Interviewer: The target is threonylcarbamoyl-AMP synthase from Pseudomonadota.

Its sequence is: MSTAESREGAQPGLHAYLRRGGVIAYPTESCYGLGCDPRNAAALRRLIRLKGRDAGKGMLLIADRYRRLQPFVGALSPTGRARMRRSWPGPVTWVVPASRRCPPELTGGRTTVAVRVTAHRPAAALCRSLGTALVSTSANKSGHTPAKTAAQCRRMFGARVRVVDGRIGTRRRPSTLIDLATGKILRA

The starting minibinder is: MKKKELLKKLKKLLKEYKKVEKELKKYEGRPKPYSKKEDKEYDRLKKKQHKLWDKIEEIIEKLEKMQ

This is the structural model for those sequences.
């Protein structure tokens, strides 16, 4: 099996980098996102520091399939779970009950966590190749427009972030954010 | 006949899933420390929730292919 063939979403050493608490920038549906291993608390805190004044906000989790999100998600009704299934893969992020195992950095002090099974192939391929969900937040500093290219990420974050090159998707806006329990659209 | 069997299985699994959901809710949303025994029971229930949904999803996928 040759590793010389192009493998979407993976770079040499990326697994180890993430496990050690590294922060990456990677393409998502509308912009580059900053991400890290959601199981690494130091990485979560490093990501929060990179974003600046957003420390009180929860972070989004993305994955290529729901199984990778399951450890972070709490009790779901059958109806709620089915709604999530029908929307995914897709551009809808559901705010759902957080499991007892969900780090507080992901919830932002709430009892919920935001999760998505992404339809954006480069992001999904990255999650699949790494075997894990990834934290996702827009690749920007507070109040600034998110990066849309790898070059913008490198200029903005320098060596503090490893950039996974790829194309962002065609969405003009971030994913739709919906509260699962109420059906309320929290962000269109 | 085969569709009816799948629907019967689905109904049973959904009932069991709802029971696990109710039990999991007892543990979630509370700012209390849990004992190790309570943590193990929570983990057991979470595994059961995942296994039940995997079975439910398999049946849903089969039913969708029959349409």
């Amino acid at each position: 099996m040759s590793t010389a063939e192009s493998r979407e979403g993976a770079q040499p050493g990326l697994h180890a980098y993430l496990r050690r608490g590294g922060v990456i920038a990677y393409p998502t549906e509308s912009c580059y996102g900053l991400g890290c291993d959601p199981r690494n608390a130091a990485a979560l805190r490093r990501l929060i520091r990179l974003k600046g004044r957003d420390a009180g906000k929860g972070m989004l989790l993305i994955a290529d399939r729901y199984r990778r999100l399951q450890p972070f998600v709490g009790a779901l009704s059958p109806t709620g779970r089915a709604r999530m299934r029908r929307s995914w893969p897709g551009p809808v992020t559901w705010v759902v009950p957080a499991s007892r195992r969900c780090p507080p950095e992901l919830t932002g002090g709430r009892t919920t966590v935001a999760v998505r099974v992404t339809a954006h192939r480069p992001a999904a391929a990255l999650c699949r190749s790494l075997g894990t969900a990834l934290v996702s937040t827009s690749a920007n500093k507070s109040g600034h427009t998110p990066a849309k290219t790898a070059a913008q990420c490198r200029r903005m974050f320098g060596a503090r972030v490893r950039v996974v090159d790829g194309r962002i998707g065609t969405r003009r806006r971030p994913s739709t954010l919906i509260d699962l329990a109420t059906g309320k659209i929290l962000r269109a | 006949m085969k569709k009816k069997e799948l629907l019967k299985k689905l109904k049973k699994l959904l009932k069991e899933y709802k029971k696990v959901e109710k039990e999991l809710k007892k543990y979630e949303g509370r700012p209390k420390p849990y004992s190790k025994k309570e943590d193990k029971e929570y983990d057991r229930l979470k595994k059961k929730q995942h296994k039940l949904w995997d079975k439910i999803e398999e049946i849903i996928e089969k039913l969708e292919k029959m349409q």

Designer: All structures and effects here come from comparing computer predictions, not from measurement.

Interviewer: What do W53→L and D54→Q do in the binder's second helix?

Designer: Computed binding goes down sharply. W53 rests against target R81 and A82, while D54 forms a salt bridge with target R67. Losing both the broad ring and the charge may be why the mutant finds no reliable placement.

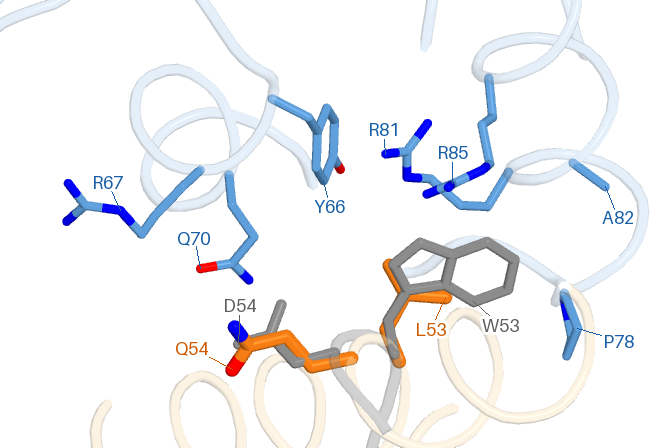
W53→L and D54→Q near target R67, R81 and A82, with old side chains gray, new ones orange and target residues blue. The close-ups each come from a single predicted structure, whose polar contacts are dashed; some don't hold up in repeat predictions, and the text doesn't count them.

Interviewer: And K47→R with H50→Q, in the same helix?

Designer: The pair is predicted to improve binding and becomes the working design. H50 hydrogen-bonds to target Q70, whereas Q50 lies against both R67 and Q70. Position 47 has no lasting contact either way, so Q50 seems the likelier contributor, though neither substitution is isolated.

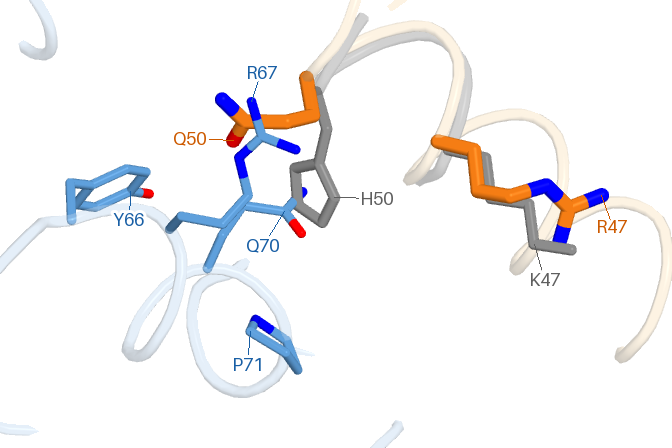
H50→Q and K47→R with target R67 and Q70.

Interviewer: What about K18→H, Y34→S, Y42→Q and E57→K?

Designer: They are predicted to be very harmful, leaving the binder's placement uncertain. Both tyrosines that lean on target R100 disappear, as does the lysine against target P78. Reversing E57's charge probably turns attraction to target R85 into repulsion.

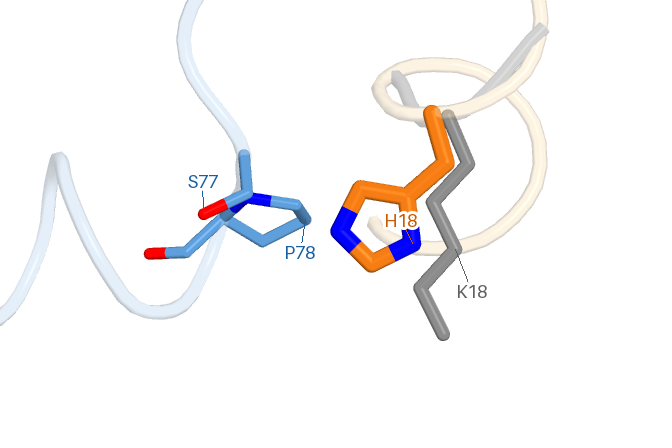
K18→H overlaid on the earlier pose, beside target S77 and P78.

Interviewer: How do E21→R, Q50→N, E57→N and E64→G fare?

Designer: Computed binding falls steeply, and no convincing complex emerges. In the working design, E21 hydrogen-bonds to the backbone of target S77, and E57 and E64 pair with target R85. Removing these acids plausibly suits an arginine-rich site poorly.

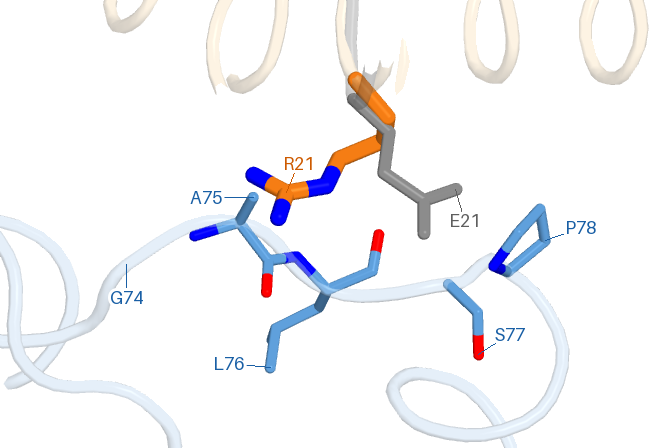
E21→R overlaid on the earlier pose, near target L76 and S77.

Interviewer: Suppose the second helix takes D39→W and I60→K?

Designer: That is predicted to be roughly neutral, so the working design stays. W39 gives up a salt bridge to target R100. Position 60 leaves target R85 to pair with E5, close to the target's like-charged R121 and R128. The binder sits differently, so this says little about lysine in the original arrangement.

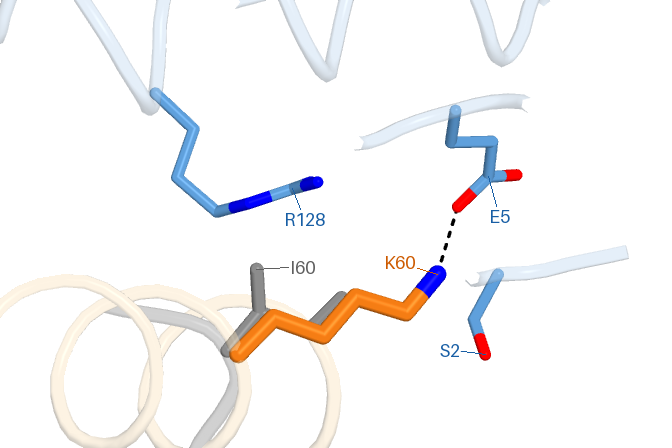
I60→K near target E5 and R128, with the old binder overlaid on the new pose.

Interviewer: What happens with Y17→I, E21→H, W53→R and I60→E?

Designer: The set is predicted to be strongly deleterious, with no dependable pose. It alters the first helix's contacts with target L76 through P78 and puts a positive charge where W53 meets target R81 and R85. Repulsion is plausible, but the individual effects cannot be separated.

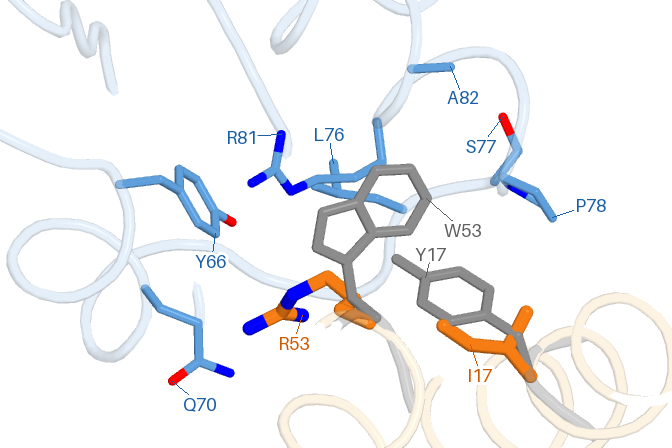
W53→R and Y17→I overlaid on the earlier pose, around target P78 and R81.

Interviewer: And L24→A alone, in the first helix?

Designer: Computed binding drops a long way. L24 touches target A75, while alanine makes no stable contact, and binder W53 also loses target R85. Leucine's nonpolar reach apparently helps seat the binder.

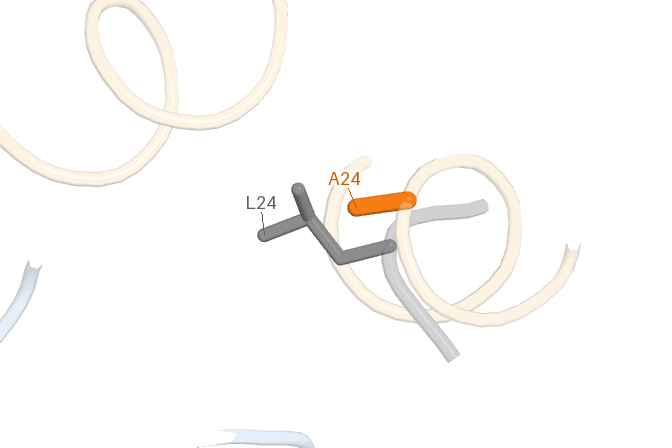
L24→A, with the old binder overlaid on the new pose and no target residue near enough to draw.

Interviewer: What follows from K46→E and Q49→K?

Designer: They are predicted to impair binding severely, and the complex becomes uncertain. K46, in the second helix, donates hydrogen bonds to the target backbone at Q70 and V73, which glutamate cannot do. Q49 only grazes the target, making K46→E the stronger suspect.

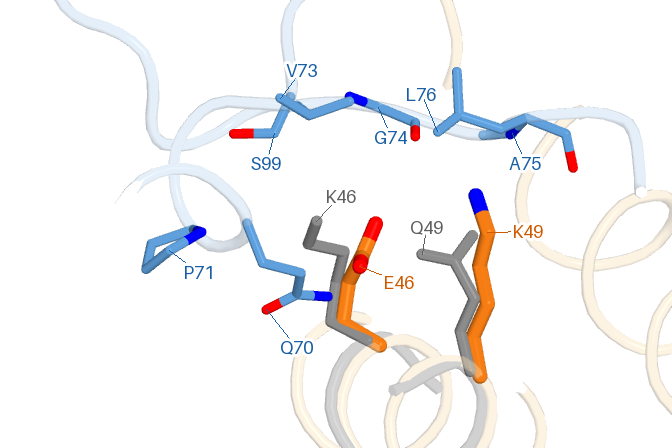
K46→E and Q49→K overlaid on the earlier pose, near target Q70, V73 and G74.

Interviewer: How about E28→D, K32→E and Y34→L in the binder's loop, plus E61→D?

Designer: Predicted binding goes far down, with no settled placement. E28 hydrogen-bonds to the backbone of target A75 and Y34 rests on target R100, while K32 and E61 just brush target R100 and R85, respectively. These contacts don't single out a cause.

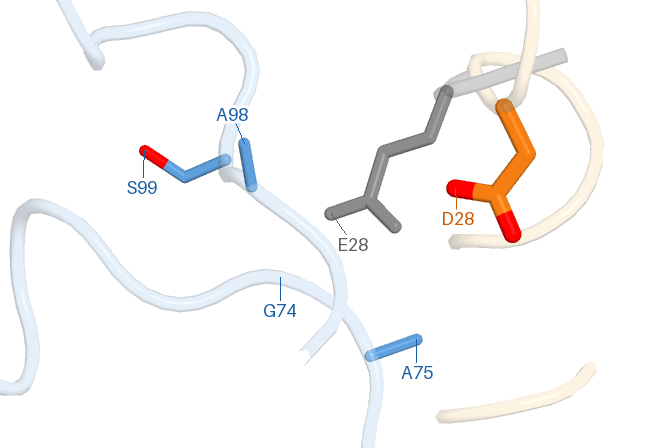
E28→D overlaid on the earlier pose, beside target G74 and A75.

Interviewer: What does I60→E do by itself?

Designer: It is predicted to be beneficial and joins the working design. Isoleucine simply lies against target R85. Glutamate keeps that contact and adds salt bridges to R81 and R85, so matching charge likely explains the gain. The earlier mutant containing it presumably suffered from its other substitutions.

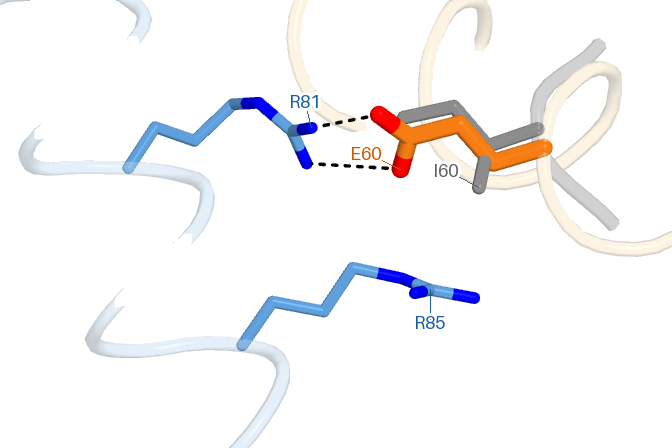
I60→E with target R81 and R85.

Interviewer: And Y34→F, Q49→E, E57→Q and E61→D?

Designer: Together they are predicted to be highly harmful, and no trustworthy pose remains. Phenylalanine lacks the hydroxyl with which Y34 can bond to target R100, and Q57 lacks the charge for target R85. Glutamate also cannot replace Q49 as a donor to the backbone of target G74. Any of these could matter.

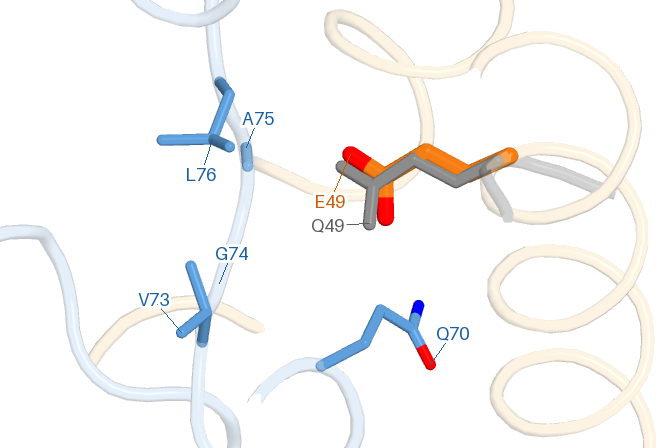
Q49→E overlaid on the earlier pose, near target Q70 and G74.

Interviewer: What comes of E28→D with K65→A?

Designer: Computed binding goes down. D28 keeps the hydrogen bond to target A75, and position 65 has no persistent contact before or after. However, binder Y17, K32 and K46 lose packing against target L76, R100 and P71, respectively. Perhaps the shorter acid shifts the binder.

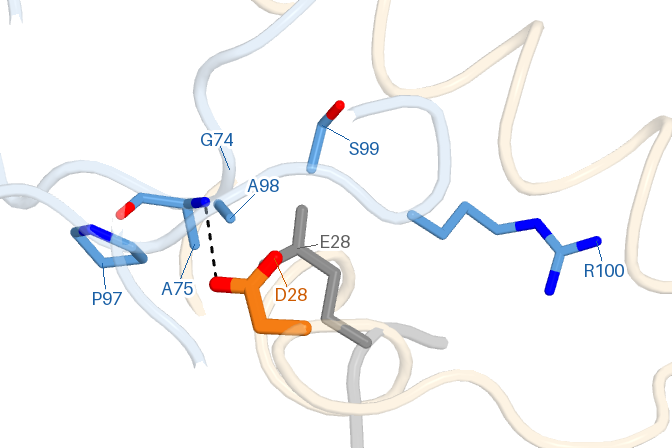
E28→D near target G74, A75 and R100.

Interviewer: And K18→E with Y42→I?

Designer: This mutant is predicted to impair binding greatly and lacks a credible placement. K18 contacts target P78, while Y42 lies along target R100 and hydrogen-bonds to its backbone. Isoleucine's side chain cannot make that bond, though the charge reversal may also contribute.

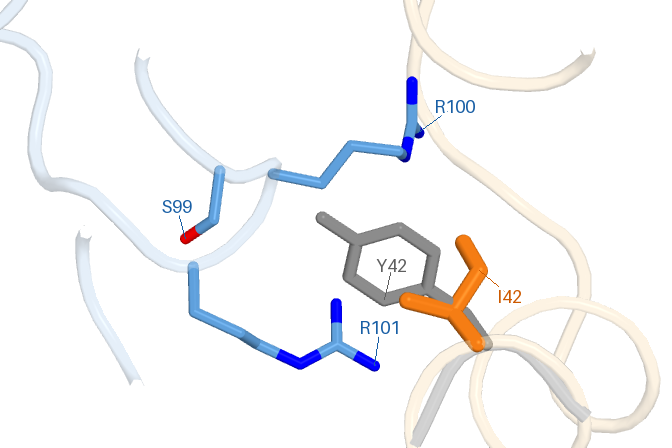
Y42→I overlaid on the earlier pose, beside target R100 and R101.

Interviewer: What about K46→R, Q50→E, E57→R and E60→D along the second helix?

Designer: Computed binding falls heavily. R46 retains hydrogen bonds to the target backbone, and E50 gains a salt bridge to target R81. But R57 brings positive charge beside target R85, and the shorter D60 loses its bridges to R81 and R85. Those costs seem to dominate.

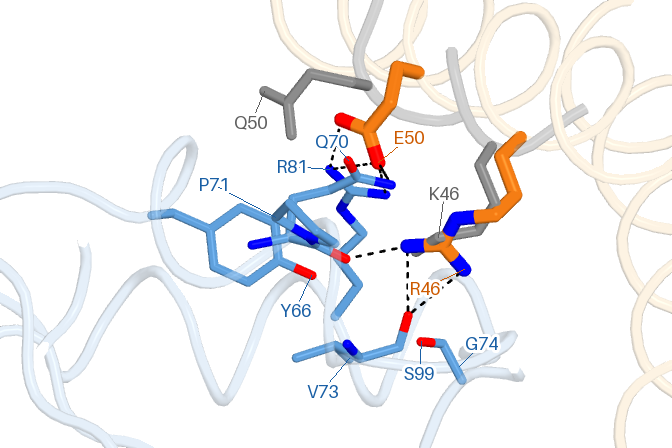
K46→R and Q50→E with target Q70, V73 and R81.

Interviewer: How do Y17→F, E28→D, Y34→L and D54→E turn out?

Designer: They are predicted to be helpful and are carried forward. F17 keeps tyrosine's packing against target L76, S77, P78 and R81. L34 still meets target R100, without the hydrogen bond. D28 now only skims target A75, and position 54 stays marginal at target R67.

Elsewhere, binder Y27's backbone bonds to target R100, Q49 bonds to the backbone of target L76 while losing Q70, and Q50 reaches target Y66. The gain may reflect this resettling, but no single substitution earns the credit. E28→D and Y34→L also appear in losing mutants, so context seems to matter.

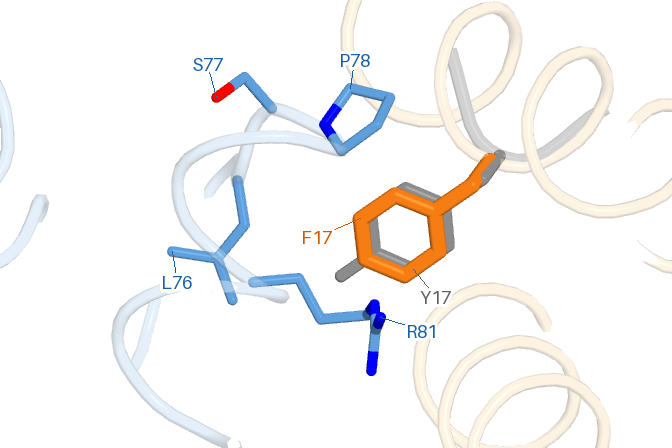
Y17→F with target L76, S77, P78 and R81.

Interviewer: Which design is best overall?

Designer: This one, whose predicted binding is far above the start's. It carries Y17→F, E28→D, Y34→L, K47→R, H50→Q, D54→E and I60→E.

Its sequence is: MKKKELLKKLKKLLKEFKKVEKELKKYDGRPKPLSKKEDKEYDRLKRKQQKLWEKIEEIEEKLEKMQ

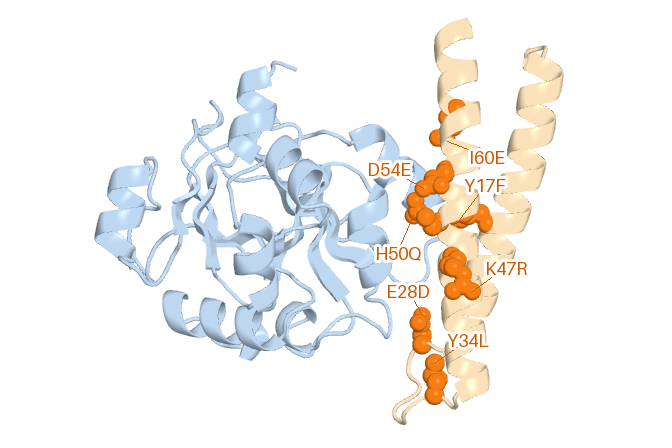
The final complex, with the target pale blue, the binder pale orange and side chains that differ from the start as orange spheres.

Interviewer: So what does this target want from a binder?

Designer: The predictions favor acids facing its arginines: glutamates at binder positions 57, 60, 61 and 64 around target R85, with E60 also reaching R81, and aspartates at 39 and 43 for target R101. For packing, they favor an aromatic ring at 17, leucine at 24 against target A75, tyrosine at 42 along target R100, and tryptophan at 53 against target R81. The target's exposed backbone from Q70 to L76 suits donors such as binder K46 and Q49.

They disfavor positive charge facing target R81 and R85, trimming the large packing residues at 24, 42 and 53, and replacing those donors with acids. The evidence is cleanest for L24 and E60, since the other preferences rest on combined substitutions or modelled contacts alone.